Redesigning an antibody Fv against a DUF1918 protein

The target, a DUF1918 domain-containing protein from Actinomycetes: MHAKPGDWLIVEIAGTDQSARRARIEEVSSPDGAPPFTVRWLDTGRKGLVFPGPDAHVMTQEELDELDARMADRAAGPGHRAAPQRGRP

The starting Fv: VH: QVQLQESGPGLVKPSETLSLTCTVSGGSISSGDYSWGWIRQPPGKGLEWIGSIFASGYTLYNPSLKSRVTISVDTSKNQFSLKMNSMTAADTAVYYCARAIKPGGYTSFSDGFIPFAYWGQGTLVTVSS VL: QSALTQPPSVSGAPGQRVAISCTGSSALFEGYNPIHWYQQLPRTAPKLLIYGSSKRPSGVPDRFSGSQSGTSASLVITGLQPEDEADYFCQSFDDELLAVVFGTGTKVTVL

Computed backbone of the complex, before any changes:
Amino acid sequence: MHAKPGDWLIVEIAGTDQSARRARIEEVSSPDGAPPFTVRWLDTGRKGLVFPGPDAHVMTQEELDELDARMADRAAGPGHRAAPQRGRP
Amino acid sequence: QVQLQESGPGLVKPSETLSLTCTVSGGSISSGDYSWGWIRQPPGKGLEWIGSIFASGYTLYNPSLKSRVTISVDTSKNQFSLKMNSMTAADTAVYYCARAIKPGGYTSFSDGFIPFAYWGQGTLVTVSS
Amino acid sequence: QSALTQPPSVSGAPGQRVAISCTGSSALFEGYNPIHWYQQLPRTAPKLLIYGSSKRPSGVPDRFSGSQSGTSASLVITGLQPEDEADYFCQSFDDELLAVVFGTGTKVTVL
Repeated sequence: MHAKPGDWLIVEIAGTDQSARRARIEEVSSPDGAPPFTVRWLDTGRKGLVFPGPDAHVMTQEELDELDARMADRAAGPGHRAAPQRGRP
Repeated sequence: QVQLQESGPGLVKPSETLSLTCTVSGGSISSGDYSWGWIRQPPGKGLEWIGSIFASGYTLYNPSLKSRVTISVDTSKNQFSLKMNSMTAADTAVYYCARAIKPGGYTSFSDGFIPFAYWGQGTLVTVSS
Repeated sequence: QSALTQPPSVSGAPGQRVAISCTGSSALFEGYNPIHWYQQLPRTAPKLLIYGSSKRPSGVPDRFSGSQSGTSASLVITGLQPEDEADYFCQSFDDELLAVVFGTGTKVTVL
């Protein structure tokens, strides 16, 4: 798993996107982008140091924006407003 | 079972550098599931974390000590070491090495990957003229 | 400020229940950093007693229990024994400083 500052760490809970936590990767001390990552959790605004496990993956900002656009299209079907919960596991 | 043993001088002169080594037996220091820490305790006082090193070579240091502390690993000897510059009388303490266990539950959280399950016996370091 | 505060001492007679609090700033508890507990017998190294707020390592008696709620954690010893006379330290991790923090320590005296 490799990342750069500005990427996102996505941590799944029970394997559903509705409960996934998001953290902005702020620092990666390894030159090759290997963990650990210094992150800021979106739901709490707090800093964290993360050694990712199999429950996590990295997304670029572009990939996350594309995912959010697909989720918004599903939720915004004709006249319906079922928004996925963002944030805390 | 894993055993840890501190070694180094028991007496250090003021302004000199402390150098301690922790020898690990019954396990590999290269295992990616563990981190390795130095903790000190002034006589009759509480515990102070100095720093930790991970199998990747990543290090964390107590911010109050960071400017004068270096922790390193020698995988060929199955050892990790502490160097602390500019020693003063306030640095007189028992120095422990320890291994932290891998965090449970969601392994992507920093949810206590720093619990130290195995400790050395400790070595008293006195800073005195 | 990263501090974990414990009472300096608690005491109880054999067979009684004692509780040790560990309290800190909201910074130490809001990120859900579990509290760990260590027992230190006189002139010995600390021993991991409770981890992940409430889990016991193999070999730790079930009369030791831990819990965490809000900005506080608690270690409870039931059925207090003479060999439980020791110092007890809590420990957490400060996400902002990226630092391990130990509590101030509590001496348990068995009367």

The site spans strands and neighbouring loops. The heavy chain faces a largely nonpolar surface around target Val11, Pro36, Trp41, Leu49 and Phe51, while the light chain meets the basic Arg40, Arg46 and Lys47. Numbering is sequential along each chain, and residues without a heavy-chain or light-chain label are the target's. Every structure and binding effect here, however plausible, is computed rather than measured. The starting Fv is the current lead until a variant improves on it.

1. The variant with heavy-chain F109Y and light-chain A27E is predicted to engage the target about as strongly as the current lead. In CDR-H3, heavy-chain Phe109 packs against Val11, Arg21 and Trp41, whereas tyrosine finds no steady contact, suggesting this packing is dispensable. Light-chain position 27 keeps its hydrogen bond to Arg46, which uses the binder's backbone.

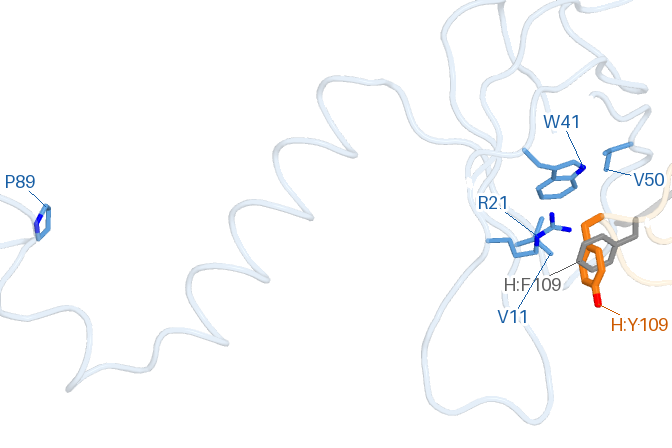
Heavy-chain F109Y near Val11, Arg21 and Trp41, with the old side chain gray, the new one orange and target residues blue. These views use one predicted model apiece and draw its polar contacts as dashes; the description keeps to bonds found in a majority of the models.

2. Bottom line on light-chain L28M: predicted binding is essentially unaffected. Neither side chain makes steady target contact from this CDR-L1 position. A backbone hydrogen bond appears between heavy-chain Ser108 and Asp55, without evident benefit.

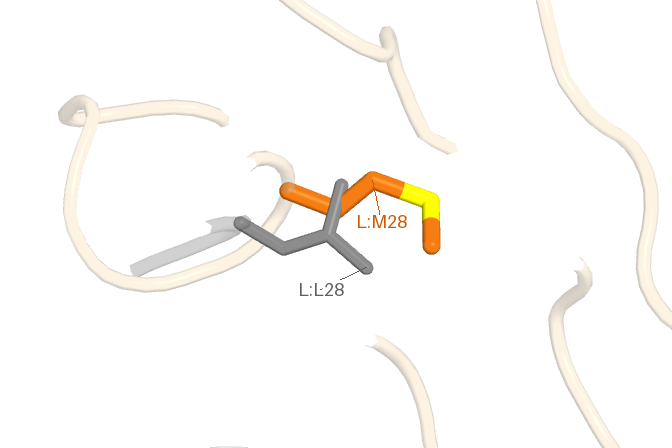
Light-chain L28M, with no target residue close enough to draw.

3. Heavy-chain Y58R and S110L with light-chain L98Y probably bind worse, going by the prediction. In the current lead, heavy-chain Tyr58 lies against Ser29, Pro36 and Leu49, heavy-chain Ser110 hydrogen-bonds to the Leu49 backbone, and light-chain Leu98 rests on Lys47. The variant has no reliable pose, so I cannot tell which change matters.

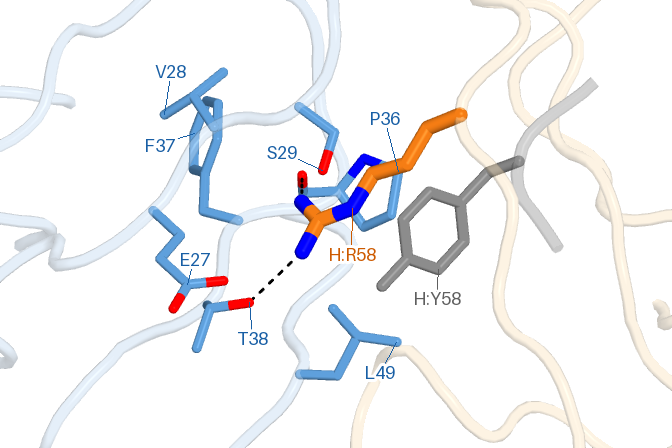
Heavy-chain Y58R near Ser29, Pro36 and Leu49.

4. The variant with heavy-chain S108W and light-chain S26R is modelled to bind about as strongly as the current lead. Heavy-chain Ser108 touches Val11 and hydrogen-bonds to Asp55 and the Gly53 backbone. In a shifted pose, tryptophan instead packs and pairs backbones with Phe51, while heavy-chain Thr107 takes over bonding to Gly53 and Asp55, perhaps compensating. Light-chain position 26 loses its marginal contact with Arg46.

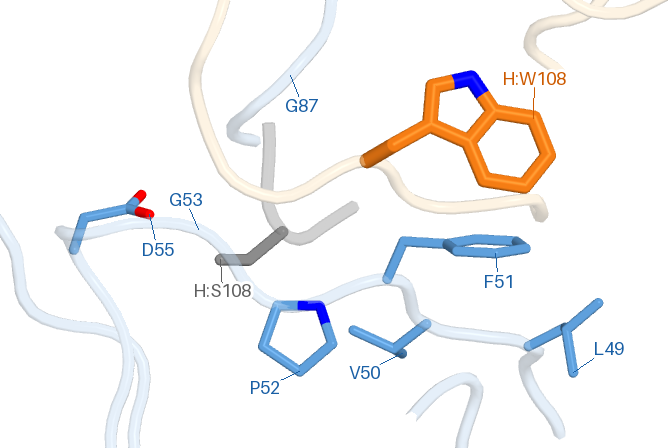
Heavy-chain S108W near Phe51, Gly53 and Asp55.

5. Bottom line on heavy-chain S110A with light-chain L98R: poorer predicted binding. Alanine lacks the hydroxyl that can bond to the Leu49 backbone, and arginine brings positive charge to where leucine meets Lys47. Repulsion is plausible, but the pose is too uncertain to check.

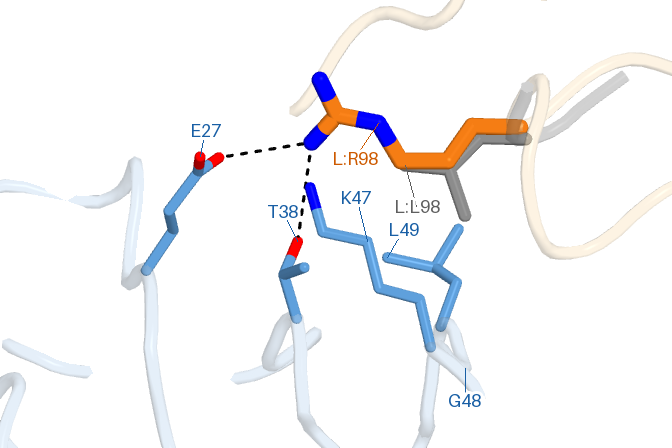
Light-chain L98R near Thr38, Lys47 and Leu49.

6. Heavy-chain Y58E with light-chain E30K is expected to bind worse. CDR-H2 exchanges the ring covering Pro36 and Leu49 for a carboxylate, ill suited to nonpolar neighbours, and a light-chain acid grazing Arg46 becomes a base. Either could hurt, and no dependable pose emerges.

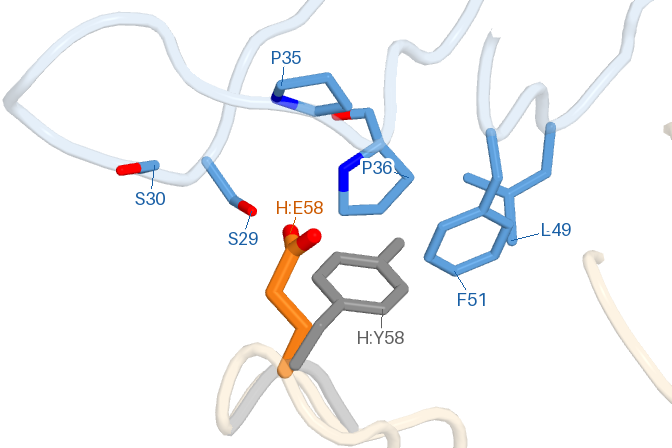
Heavy-chain Y58E, laid onto the earlier design's pose, near Ser29, Pro36 and Leu49.

7. The variant with heavy-chain S110G and light-chain I35V engages the target, by prediction, about as well as the current lead. The pose shifts, and glycine only brushes Arg21, Trp41 and Val50, so serine's bond to Leu49 appears expendable. Light-chain position 35 has no steady contact before or after.

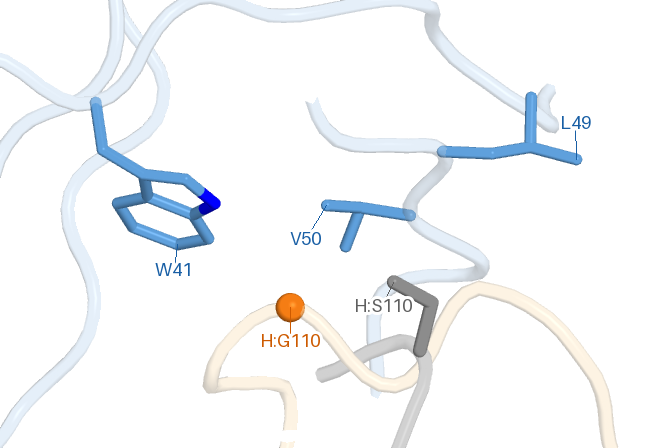
Heavy-chain S110G near Trp41, Leu49 and Val50.

8. Bottom line on heavy-chain S108V with light-chain G31D and L98E: poorer modelled binding, with no trustworthy pose. Valine cannot reproduce serine's side-chain bonds to the Gly53–Asp55 loop, though tryptophan was tolerated there. Light-chain Gly31 has no steady contact to lose. Glutamate might complement Lys47, but it gives up leucine's nonpolar surface for packing along the lysine.

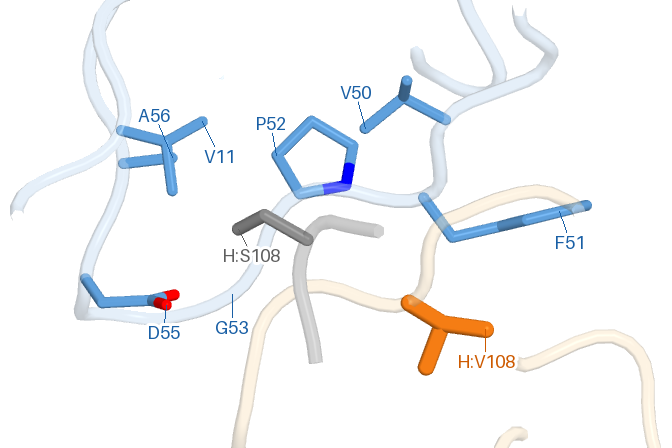
Heavy-chain S108V near Val11, Gly53 and Asp55.

9. Heavy-chain F54L with light-chain S26M and E96S probably binds worse, according to the model. The replacements remove a CDR-H2 ring that packs on Phe51 and a CDR-L3 glutamate that forms a salt bridge with Arg40 and bonds to the Lys47 backbone. Light-chain Ser26 only skims Arg46, so I suspect the other two, although the new pose is unresolved.

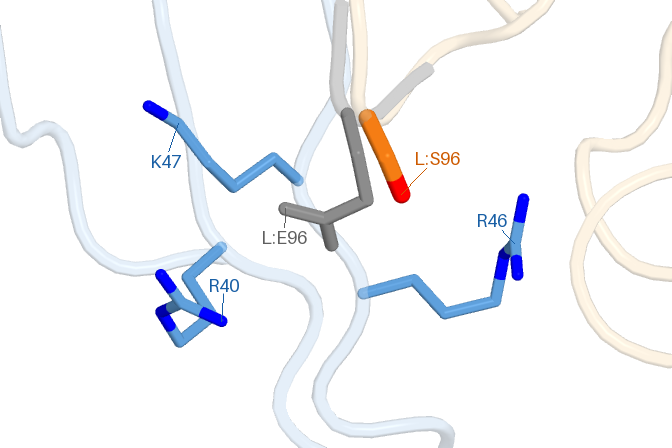
Light-chain E96S near Arg40, Arg46 and Lys47.

10. The variant with heavy-chain F54R and T107V and light-chain D95Q is predicted to bind less strongly than the current lead. The ring against Phe51 goes again, as do a hydroxyl at the edge of the Gly53–Asp55 loop and a negative charge near Arg46 and Lys47. Without a credible pose, these effects remain entangled.

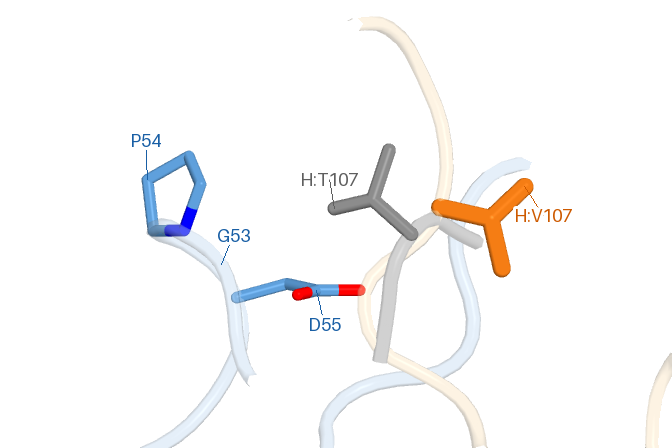
Heavy-chain T107V near Gly53, Pro54 and Asp55.

11. Bottom line on heavy-chain F109E: little change in predicted binding. Glutamate holds none of the ring's contacts with Val11, Arg21 and Trp41. The pose shifts, however, so that heavy-chain Pro103 packs on Phe51 and heavy-chain Gly105 pairs backbones with it, possibly offsetting the loss.

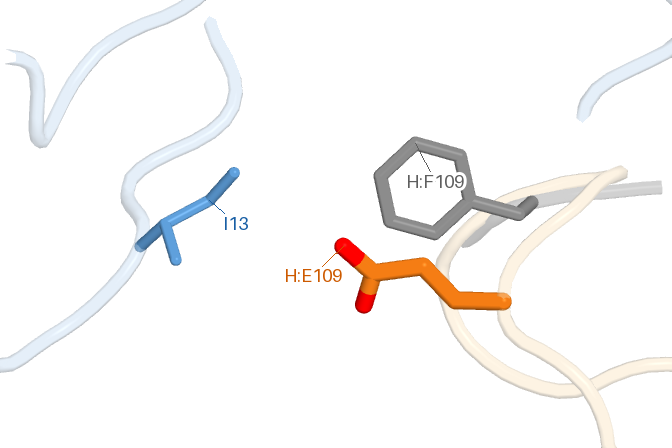
Heavy-chain F109E near Ile13, with the old binder laid onto the new pose.

12. Heavy-chain P103H, F109A and D111N together are expected to bind better, and become the current lead. Alanine retains only glancing contacts, but heavy-chain His103 now packs on Phe51 and heavy-chain Asn111 on Trp41, where their predecessors had no steady contact. As the pose shifts, heavy-chain Phe54 reaches Pro36, light-chain Phe93 reaches Leu49, and heavy-chain Ser108 adds a backbone bond to Asp55. Broader packing may explain the gain, which belongs to the three replacements jointly.

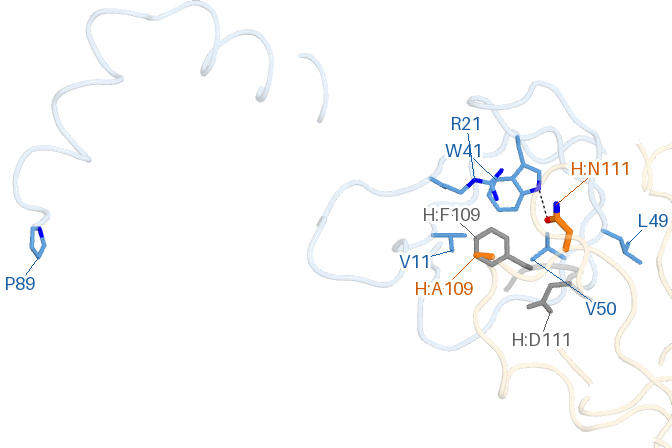
Heavy-chain F109A and D111N near Val11, Arg21 and Trp41.

13. The heavy-chain G32N variant is modelled to engage the target about as strongly as the current lead. This CDR-H1 position loses its faint contact with Phe51. Light-chain Tyr32 gains packing on Thr44 while heavy-chain contacts with Pro36 and Pro52 lapse, apparently an even trade.

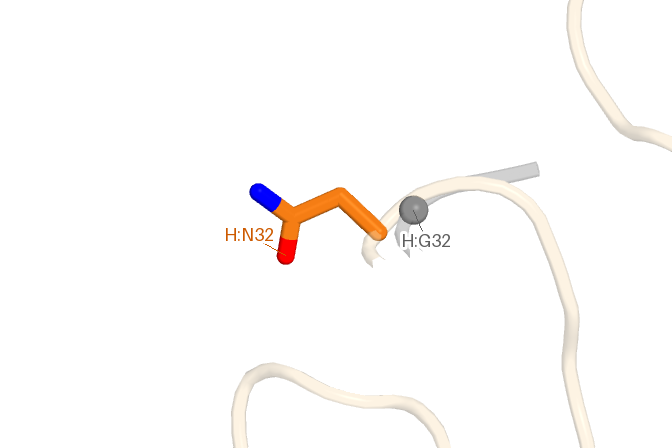
Heavy-chain G32N, with no target residue within drawing range.

14. Bottom line on heavy-chain T107S with P115A: improved predicted binding, and both are carried forward. Serine lightly touches Val11 as well as the Asp55 that threonine grazes, heavy-chain position 115 makes no steady contact either way, and light-chain Asp95 loses its packing on Lys47. These contacts do not explain the gain; removing a proline and a branched side chain might let CDR-H3 settle more comfortably.

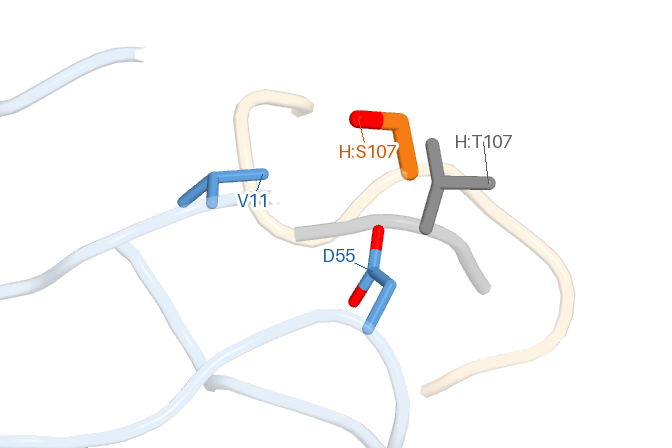
Heavy-chain T107S near Val11 and Asp55.

15. Heavy-chain F54N with light-chain D95W is predicted to bind far worse, and yields no convincing pose. A small polar amide replaces the ring that now contacts both Pro36 and Phe51, and a bulky indole replaces the acid beside Arg46 and Lys47. Both look like poor matches, though neither is tested alone.

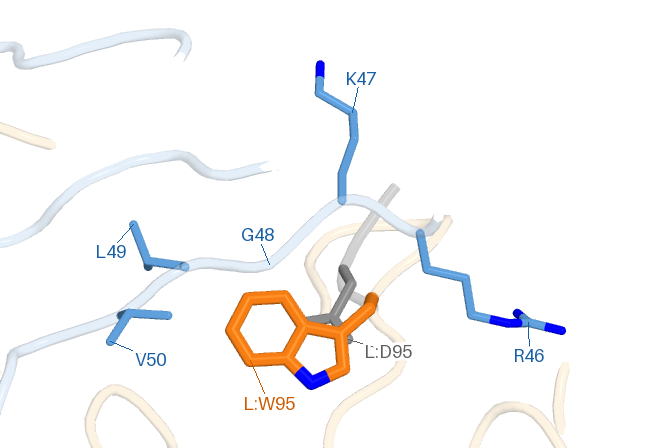
Light-chain D95W near Arg46, Lys47 and Leu49.

16. The variant with heavy-chain F113Y and light-chain Y32S and E96L is computed to bind less strongly than the current lead. Heavy-chain position 113 has no steady contact with either ring, and light-chain position 32 still skims Arg21. Light-chain Glu96, by now only loosely against Arg40, Arg46 and Lys47, gives way to a leucine with no steady partner. Lost charge attraction may outweigh the new packing of heavy-chain Leu60 on Leu49.

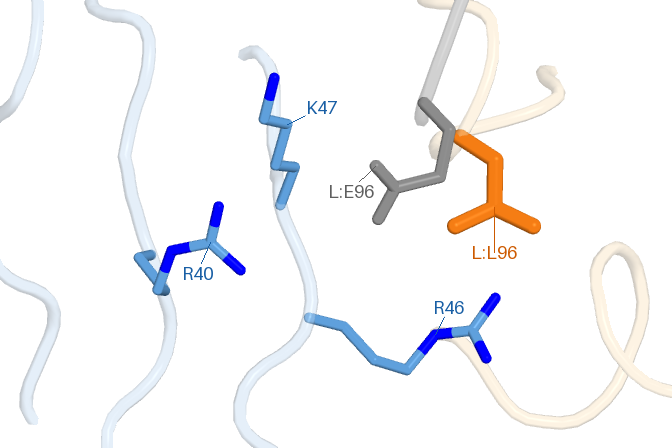
Light-chain E96L near Arg40, Arg46 and Lys47.

17. Bottom line on heavy-chain I29V: predicted binding is about the same. The replacement trims one carbon from a CDR-H1 side chain, and neither form makes steady target contact.

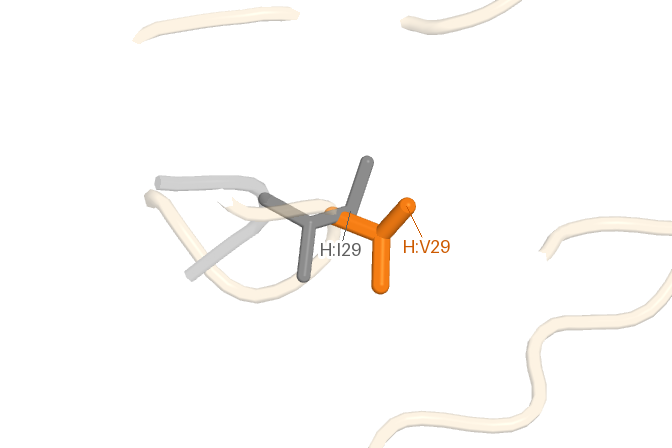
Heavy-chain I29V, with no target residue near enough to show.

18. Light-chain D94E probably binds better, on the prediction, and becomes the current lead. Neither acid contacts the target steadily, but light-chain Glu96 regains its salt bridge with Arg40 and heavy-chain Ile114 packs on Phe51. The effect seems indirect, perhaps through the longer side chain adjusting CDR-L3.

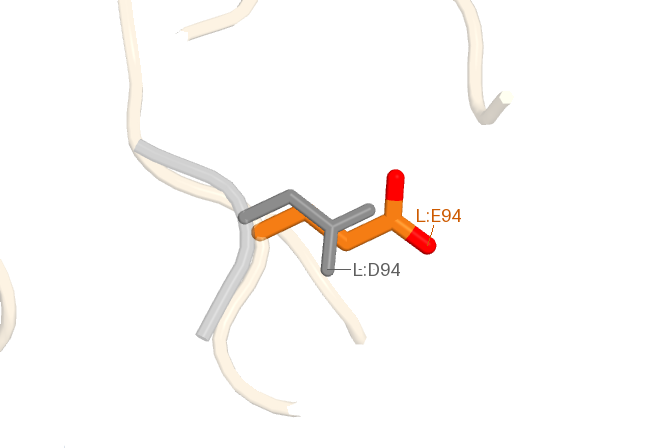
Light-chain D94E, with no target residue close enough to draw.

The best design carries heavy-chain P103H, T107S, F109A, D111N and P115A with light-chain D94E. It is predicted to bind far better than the starting Fv, with moderate confidence in the modelled interface.

Its sequence: VH: QVQLQESGPGLVKPSETLSLTCTVSGGSISSGDYSWGWIRQPPGKGLEWIGSIFASGYTLYNPSLKSRVTISVDTSKNQFSLKMNSMTAADTAVYYCARAIKHGGYSSASNGFIAFAYWGQGTLVTVSS VL: QSALTQPPSVSGAPGQRVAISCTGSSALFEGYNPIHWYQQLPRTAPKLLIYGSSKRPSGVPDRFSGSQSGTSASLVITGLQPEDEADYFCQSFEDELLAVVFGTGTKVTVL

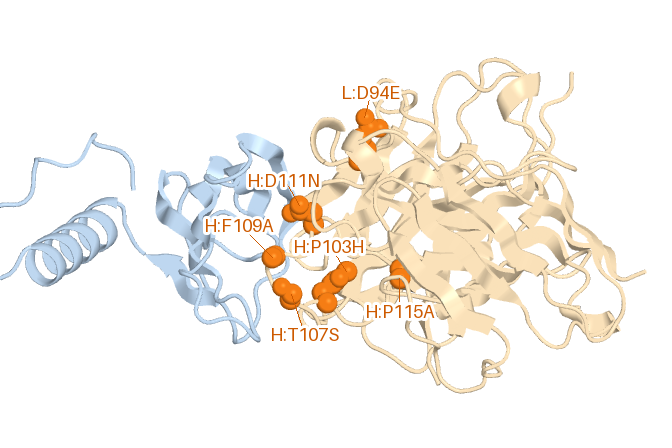
The final complex, with the target pale blue, the binder pale orange and side chains that differ from the start as orange spheres.

The predictions favor aromatic and nonpolar cover for the target's exposed hydrophobic residues. Heavy-chain Phe54, His103 and Ile114 gather around Phe51, heavy-chain Phe54 and Tyr58 cover Pro36, and light-chain Phe93 meets Leu49. Small residues supply the hydrogen bonds: heavy-chain Ser108 to Gly53 and Asp55, heavy-chain Asn111 to Trp41, and heavy-chain Ser56 and Gly112 to the backbones of Ser29 and Leu49, respectively. A large ring at heavy-chain position 109 appears unnecessary.

Against the basic patch, the predictions favor an acidic CDR-L3, with light-chain Asp95 paired to Arg46, light-chain Glu96 paired to Arg40, and light-chain Leu98 lying along Lys47. They argue against removing those acids, that leucine, or the rings at heavy-chain positions 54 and 58. Every variant that did so fared worse, although each carried other replacements, so the case against any single change remains an inference.